The binder, an antibody Fv, covered a strongly basic surface of a LytR/AlgR family transcriptional regulator from Eubacteriales. Helices, strands and loops all contributed to this patch, in which arginines and lysines lay among small, polar and hydrophobic residues.

Target sequence: MKLICREGDVNLTKDNFVYAESELHYVSIWVLENDALQKYSLRITLDGLEKQITVSDIWRIHKSFLVNATYVKAIRRYGVNLTTGNILSVSRAKYNAIQQKYTEYNRKICK

Starting design: VH: DVQLQESGPSLVKPSQTLSLTCSVTGDSVTSDEWSWIRKFPGNRLEYMGFVDYSGITDYNPSLKSRISITRDTSKNQYYLDLNSVTTEDTATYYCANEDGDYWGQGTLVTVSA VL: DIVLTQSPATLSVTPGNSVSLSCRASQSIEARLHWYQQKSHESPRLLIKYASTLMSGIPSRFSGSGSGTDFTLSINSVETEDFGMYFCQQSYGVILTFGGGTKLEIK

The predicted pose of the binder on its target:
Amino acid sequence: MKLICREGDVNLTKDNFVYAESELHYVSIWVLENDALQKYSLRITLDGLEKQITVSDIWRIHKSFLVNATYVKAIRRYGVNLTTGNILSVSRAKYNAIQQKYTEYNRKICK
Amino acid sequence: DVQLQESGPSLVKPSQTLSLTCSVTGDSVTSDEWSWIRKFPGNRLEYMGFVDYSGITDYNPSLKSRISITRDTSKNQYYLDLNSVTTEDTATYYCANEDGDYWGQGTLVTVSA
Amino acid sequence: DIVLTQSPATLSVTPGNSVSLSCRASQSIEARLHWYQQKSHESPRLLIKYASTLMSGIPSRFSGSGSGTDFTLSINSVETEDFGMYFCQQSYGVILTFGGGTKLEIK
């Protein structure tokens, strides 16, 4: 999936998309490149990005966050710890549903 | 710039439904999570409940049988309905986003015969 | 419900002096404690999120500390604009609760 961003064009895949964050009038997309997170900014809403995104297993966990399930390390109290070391908030209304989603996702990818 | 404004009646009779509107400008009502908070005489604050960015609601258990929070995305508004009010529901009512960054100015609602 | 107990109920201070306001939770809330200021005829204003994170535009004389059950809001060199009510609020529970408030008034 190709996006035209402030910093340049980026091709999102299920392997490089880590998370997206809403910042007022922009969404920041955090992409794994050469084992480091790179930021790409779009003038879009997070709702708008969520509707366009074609990468599978992307979860809307909060008003401000989309996360790739592949990078979820653990679920904590109203939070998600990523394998990259980031900690993202989970909406209080969504917390139980996200815990269930994570449990089901881990069963599907289990050996 | 996000702004919130409460509107509705300032006087409600006991047993009636208290209905308030919060008008949101500067952002979409679907881009945030929205709550109602009230301040009683004597400066006690009570969180009443919220509607999240996706439209899911959760309410203070003390109000659960009487409260409804809804939104209208086309008008960019969200609402409070509080049923079967008594004089103990007299308070200043605030709309606010869930994170607490934006608050309305508050509206005093008196419940009196 | 998670009960937040604020002390003192009223704190009288001469401008220029420093003060500390206490908030105690009935159970551990980790660092999910937030501080608000409310002046007469105004809406609450968020000062501190997550115990110690100062909000943008809030003067640096405000600071917060604590975790678990015991939390402190500190005001270094109180100014006349600081007088009013201060509330703590927790976001650990599904239902948010507020403390009873501390009134900061001129001595």
């Amino acid at each position: 999936m190709k996006l035209i961003c402030r910093e340049g064009d980026v091709n999102l895949t299920k392997d490089n998309f880590v998370y997206a964050e809403s910042e007022l009038h922009y969404v920041s997309i955090w992409v794994l490149e050469n084992d480091a997170l790179q930021k790409y900014s779009l003038r879009i809403t997070l709702d708008g990005l969520e509707k366009q995104i074609t990468v599978s297993d992307i979860w809307r966990i909060h008003k401000s966050f989309l996360v790739n399930a592949t990078y979820v390390k653990a679920i904590r109290r109203y939070g998600v710890n990523l394998t990259t070391g980031n900690i993202l908030s989970v909406s209080r209304a969504k917390y139980n549903a996200i815990q269930q989603k994570y449990t089901e996702y881990n069963r599907k990818i289990c050996k | 710039d996000v702004q919130l404004q409460e509107s509705g009646p300032s006087l409600v009779k006991p047993s009636q439904t208290l209905s308030l509107t919060c008008s949101v400008t500067g952002d979409s009502v679907t881009s945030d999570e929205w709550s109602w908070i009230r301040k009683f005489p004597g400066n006690r604050l009570e969180y009443m409940g919220f509607v999240d960015y996706s439209g899911i609601t959760d309410y203070n258990p003390s109000l659960k049988s009487r409260i409804s929070i809804t939104r209208d995305t086309s008008k960019n508004q969200y609402y409070l309905d509080l049923n079967s009010v008594t004089t103990e529901d007299t308070a200043t009512y605030y709309c606010a986003n869930e994170d607490g960054d934006y608050w309305g100015q508050g509206t005093l609602v008196t419940v009196s015969a | 419900d998670i009960v937040l107990t604020q002390s003192p109920a009223t704190l009288s201070v001469t401008p220029g002096n420093s003060v500390s306001l206490s908030c105690r939770a009935s159970q551990s809330i980790e660092a999910r404690l937030h501080w608000y200021q409310q002046k007469s005829h105004e809406s609450p204003r968020l000062l501190i999120k997550y115990a110690s994170t100062l909000m943008s535009g809030i003067p640096s004389r405000f600071s917060g500390s604590g975790s678990g059950t015991d939390f402190t809001l500190s005001i270094n060199s109180v100014e006349t604009e600081d007088f009013g009510m201060y509330f703590c609020q927790q976001s650990y529970g599904v239902i948010l609760t507020f403390g009873g408030g501390t009134k900061l008034e001129i001595k």

All structures were predicted, and binding outcomes were computed from them rather than measured. Binder residues are marked HC (heavy chain) or LC (light chain) and numbered sequentially along each chain.

Initially, HC Asp32 and HC Asp99 formed salt bridges with target Lys63, HC Glu98 paired with target Arg92, and HC Tyr53 lay against target Arg60, His62, Lys63 and Lys94. The light chain met target Arg77, Tyr78 and Arg92.

## Mutant 1: HC S31E

With HC S31E, predicted binding weakened sharply. The serine, in CDR-H1, had only grazed target Lys63, and the mutant could not be placed reliably on the target. Losing so slight a contact did not explain the result, and the starting design remained the current lead.

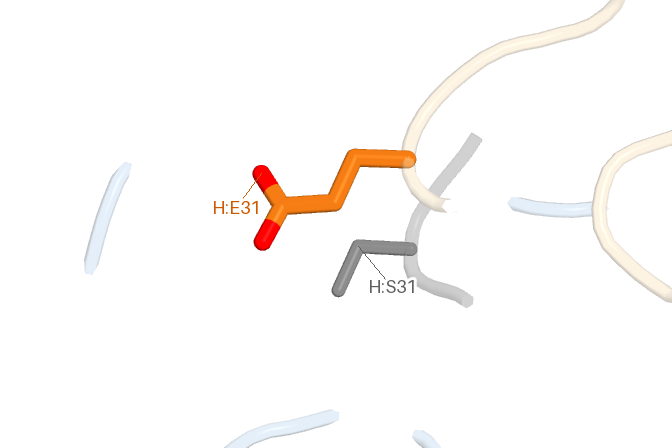
HC S31E is shown with the old side chain gray and the new one orange; target residues, blue in close-ups, are too distant to appear here. Here and below, any dashes link polar atoms that lie close in one sampled model; a bond that most other predictions lack is treated as absent in the text.

## Mutant 2: HC F50Y and Y53Q

Computed ranking placed HC F50Y with HC Y53Q far below the current lead. In CDR-H2, HC Phe50 had rested on target Ala93, while HC Tyr53 spanned the basic patch. No dependable complex emerged. Removing the broad tyrosine ring was a plausible cause, but neither mutation was tested alone.

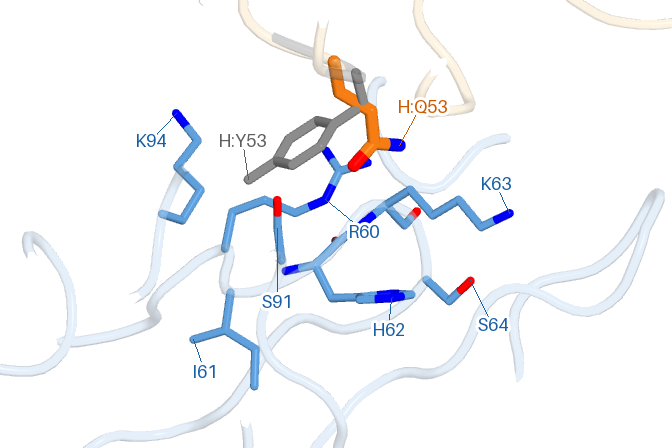
HC Y53Q, overlaid on the earlier design's pose, is shown with target Arg60, His62, Lys63 and Lys94.

## Mutant 3: HC D52E

HC D52E was predicted to leave the antibody much less able to bind. The CDR-H2 aspartate had sat against target Ala93, whereas the mutant had no well-defined binding mode. Because charge was conserved, the longer side chain may have fitted poorly.

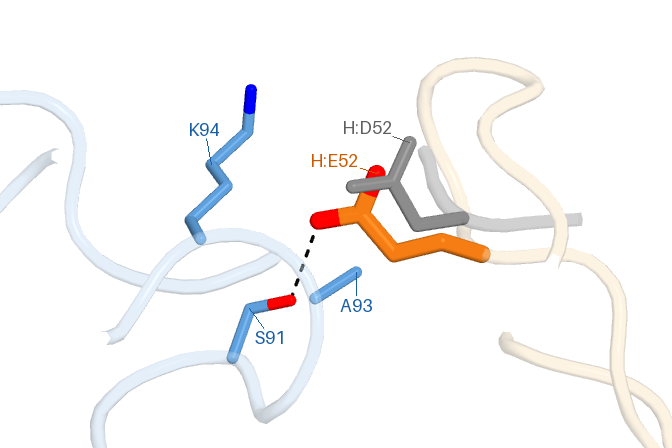
HC D52E is shown with target Ser91, Ala93 and Lys94.

## Mutant 4: HC E98D

Relative to the current lead, HC E98D favored complex formation in the model and was carried forward. The shorter CDR-H3 side chain kept the salt bridge to target Arg92 but no longer packed against it, and LC Val94 gained a backbone hydrogen bond to target Tyr78. Aspartate may have preserved the charge pair while letting the nearby light chain settle more comfortably.

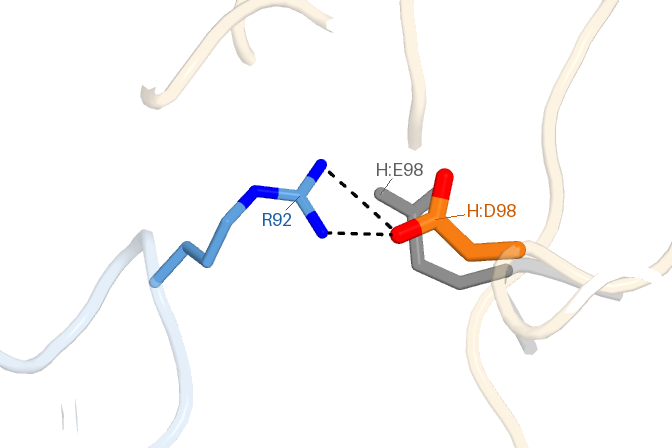
HC E98D is shown beside target Arg92.

## Mutant 5: HC D99G

With HC D99G, modelled binding fell steeply. Glycine removed the CDR-H3 carboxylate that had paired with target Lys63, and the antibody's placement became uncertain. Both the lost charge and a more flexible backbone could have contributed.

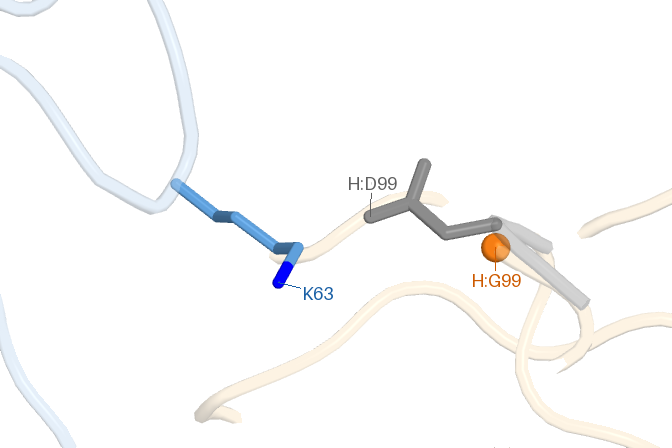
HC D99G is shown beside target Lys63.

## Mutant 6: HC S31E and LC Y92D

The prediction put HC S31E with LC Y92D below the current lead. HC Glu31 reached target Thr45, where serine had only brushed target Lys63. In CDR-L3, LC Asp92 kept the tyrosine's backbone hydrogen bond to target Arg77 but lost its packing there. Backbone hydrogen bonds from LC positions 92 and 94 to target Tyr78 also disappeared. These losses may have outweighed the new contact, although the mutations were not separated in this background.

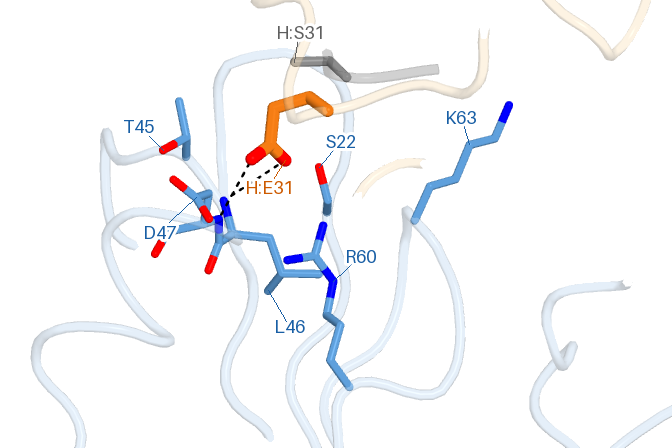
HC S31E is shown with target Thr45, Leu46, Asp47, Arg60 and Lys63.

## Mutant 7: HC D99S

The HC D99S mutant was computed to be less able to bind. Serine made no lasting contact in place of the salt bridge to target Lys63. Together with the glycine result, this suggested that the negative charge mattered and that a small polar group could not replace it.

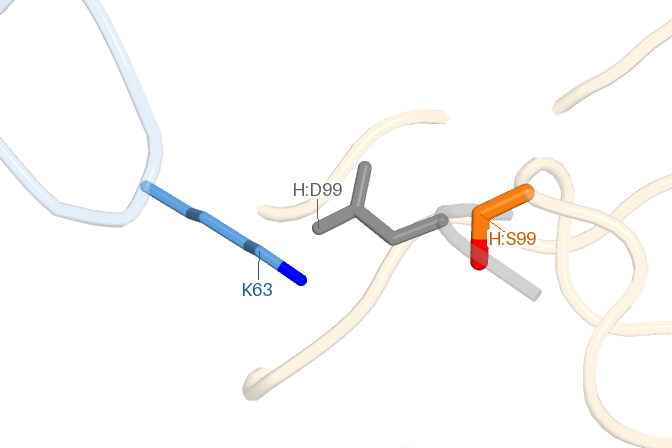
HC D99S is shown beside target Lys63.

## Mutant 8: HC S31E and D58Y

HC S31E with HC D58Y was predicted to favor complex formation, and both mutations joined the current lead. HC Glu31 now lay against target Thr45 and Leu46 and hydrogen-bonded to the backbone of target Leu46 and Asp47. These residues begin a helix, where exposed amide groups typically suit a carboxylate. In CDR-H2, HC Tyr58 covered target Ala93, whereas the aspartate had made no stable contact.

HC Asp52 gained a salt bridge to target Lys94, and LC Val94 met target Ala93. Meanwhile, HC Phe50 and HC Asp52 lost their packing on that alanine, and HC Glu33 lost its hydrogen bond to target Ser91. Given its earlier results, HC S31E appeared to depend on the surrounding sequence; HC D58Y was never tested alone.

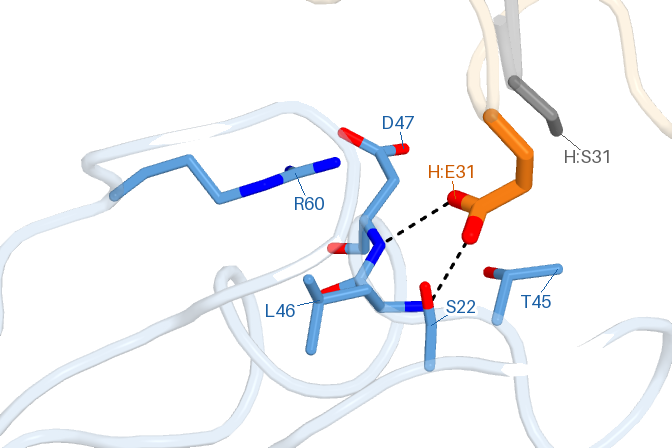
HC S31E is shown with target Ser22, Thr45, Leu46, Asp47 and Arg60.

## Mutant 9: HC Y53W, LC Y92D and LC V94I

With HC Y53W, LC Y92D and LC V94I, predicted binding improved, and all three were carried forward. Tryptophan gave up the tyrosine's hydrogen bond to the target Arg60 backbone but kept its packing and extended it to target Ile61 and Ser91. A large indole can lie well against the long aliphatic stems of basic residues. Target Arg60 also gained a salt bridge with HC Glu31 and a backbone hydrogen bond with HC Thr30.

LC Asp92 lost the tyrosine's contact with target Arg77, and LC Arg32 came close to that like charge. LC Ile94 reproduced the valine's contacts. HC Phe50 lost packing on target Arg92, and HC Ser54 its hydrogen bond to target Lys94. The contact gains centered on the heavy chain, but no single mutation could be credited.

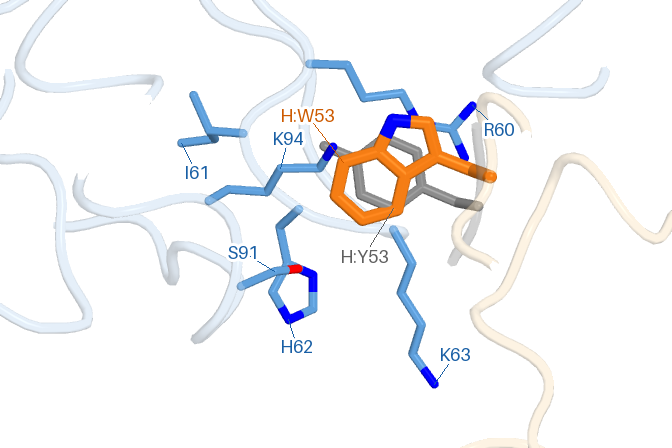
HC Y53W is shown with target Arg60, Ile61, His62, Lys63, Ser91 and Lys94.

## Mutant 10: HC T30H

Modelling placed HC T30H about level with the current lead, and it was not retained. The CDR-H1 histidine still touched target Asp47, but the backbone hydrogen bond to target Arg60 was lost, as was HC Trp53 packing on target Ile61. Restored contacts of HC Phe50 with target Arg92 and HC Ser54 with target Lys94 may have compensated.

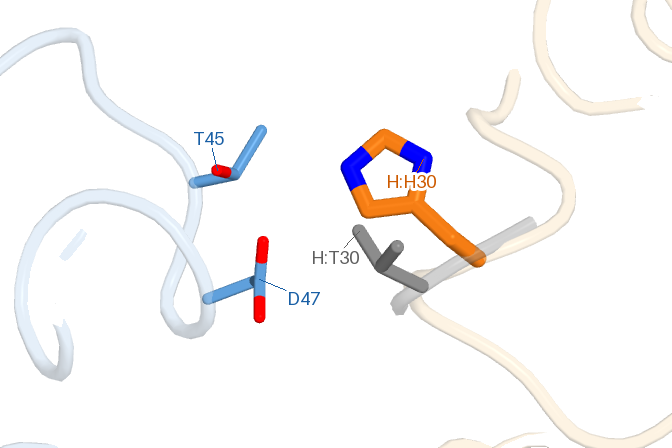
HC T30H is shown with target Thr45 and Asp47.

## Mutant 11: HC F50D and LC R32Q

HC F50D with LC R32Q was expected to leave the antibody far less able to bind. HC Phe50 had only skimmed target Arg92 and Ala93, while LC Arg32, in CDR-L1, lay against target Tyr78 near Arg77. No reliable arrangement was found. Any relief of charge repulsion may have been outweighed by lost packing or by placing an acid at an aromatic site.

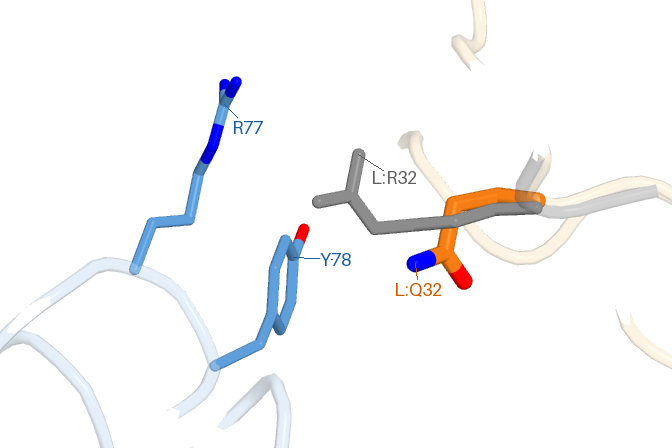
LC R32Q, overlaid on the earlier design's pose, is shown with target Arg77 and Tyr78.

## Mutant 12: HC N97W, LC G93A and LC I94E

Relative to the current lead, HC N97W, LC G93A and LC I94E strongly disfavored the modelled complex. LC Gly93 and LC Ile94 had made backbone hydrogen bonds to target Arg92, with the isoleucine also against target Ala93. HC Asn97 had scarcely reached target Lys63. Added bulk or a distorted CDR-L3 could have been responsible, but the mutant's geometry was too uncertain to tell.

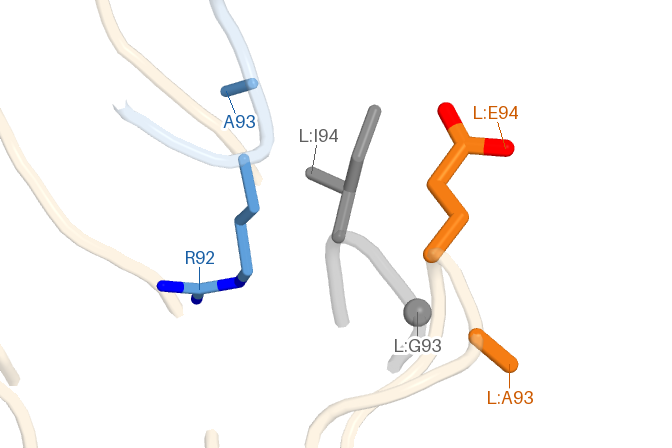
LC I94E and LC G93A, overlaid on the earlier design's pose, are shown with target Arg92 and Ala93.

## Mutant 13: HC T30I, HC D98K and LC D92E

With HC T30I, HC D98K and LC D92E, computed binding weakened greatly, leaving no trustworthy placement. HC Asp98 had paired with target Arg92, so charge reversal was the likeliest cause, although it was not isolated. HC Thr30 had contacted target Asp47 and Arg60, and LC Asp92 had lacked a persistent partner.

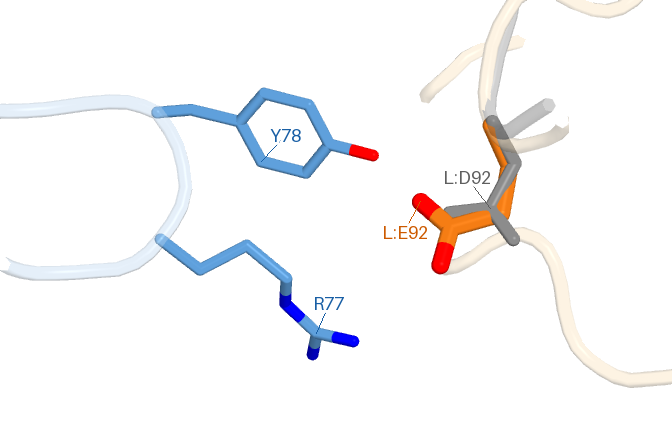
LC D92E, overlaid on the earlier design's pose, is shown with target Arg77 and Tyr78.

## Mutant 14: HC E31D

The calculation ranked HC E31D below the current lead. Aspartate merely brushed target Thr45, Leu46 and Lys63, losing the hydrogen bonds to the helix backbone and the salt bridge to target Arg60. HC Thr30 also lost its contacts, and HC Trp53 no longer packed against target Ile61. Glutamate's reach therefore seemed important in this background.

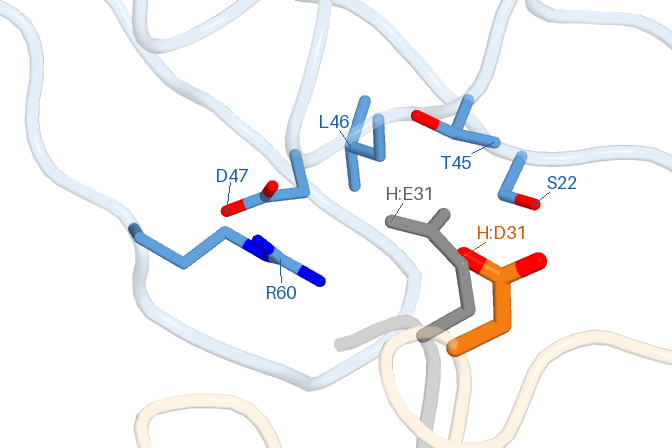
HC E31D is shown with target Ser22, Thr45, Leu46, Asp47 and Arg60.

## Mutant 15: LC I94V

The LC I94V reversion was predicted to leave the antibody about as able to bind, and isoleucine stayed. Both residues made a backbone hydrogen bond to target Arg92 and rested on target Ala93. The extra carbon thus probably contributed little to mutant 9.

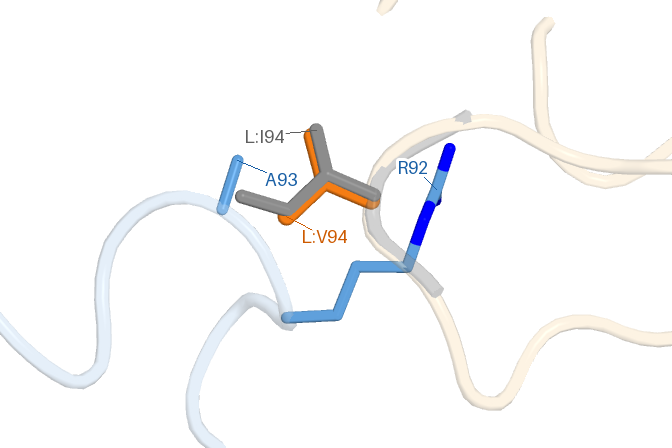
LC I94V is shown with target Arg92 and Ala93.

## Mutant 16: HC W53L, Y58H and D99V

Compared with the current lead, HC W53L, Y58H and D99V were predicted to disfavor complex formation severely, and no convincing binding mode remained. The mutations replaced the indole spanning the basic patch, the tyrosine on target Ala93 and the acid paired with target Lys63. The result agreed with earlier losses at HC Asp99, but individual effects were unresolved.

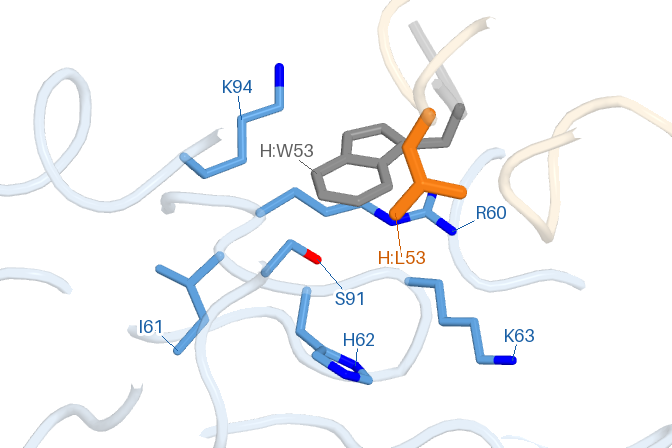
HC W53L, overlaid on the earlier design's pose, is shown with target Arg60, Ile61, His62, Lys63, Ser91 and Lys94.

## Final design and target preferences

Mutant 9 was the best design overall, with far better predicted binding than the start and a confidently modelled interface. It carried HC S31E, Y53W, D58Y and E98D, together with LC Y92D and V94I.

Final design: VH: DVQLQESGPSLVKPSQTLSLTCSVTGDSVTEDEWSWIRKFPGNRLEYMGFVDWSGITYYNPSLKSRISITRDTSKNQYYLDLNSVTTEDTATYYCANDDGDYWGQGTLVTVSA VL: DIVLTQSPATLSVTPGNSVSLSCRASQSIEARLHWYQQKSHESPRLLIKYASTLMSGIPSRFSGSGSGTDFTLSINSVETEDFGMYFCQQSDGIILTFGGGTKLEIK

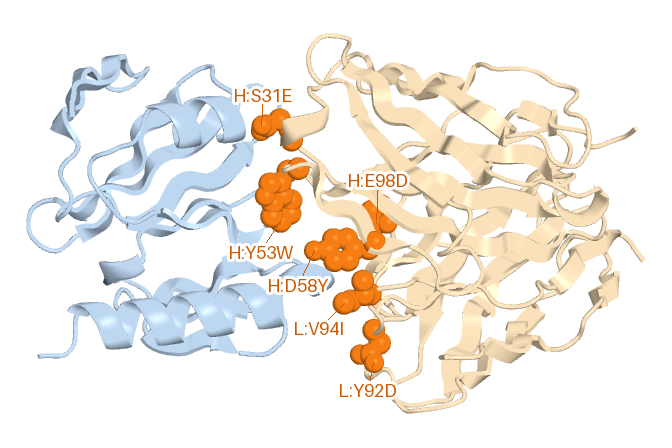
The final complex is shown with the target pale blue, the binder pale orange and side chains that differ from the start as orange spheres.

The predictions favored acids of suitable length facing the basic surface: aspartates at HC 32 and 99 for target Lys63, at HC 98 for target Arg92 and at HC 52 for target Lys94. At HC 31, glutamate reached the target's helix backbone and Arg60, but appeared in improved designs only alongside HC Tyr58. The favored packing came from a broad aromatic at HC 53, and from tyrosine at HC 58 and valine or isoleucine at LC 94 against target Ala93, while the CDR-L3 backbone held target Arg92.

The predictions argued against neutralizing HC Asp99, lengthening HC Asp52 or shortening HC Glu31. Less directly, combined mutations also counted against a positive charge at HC 98 and against removing the aromatic rings at HC 50 and 53.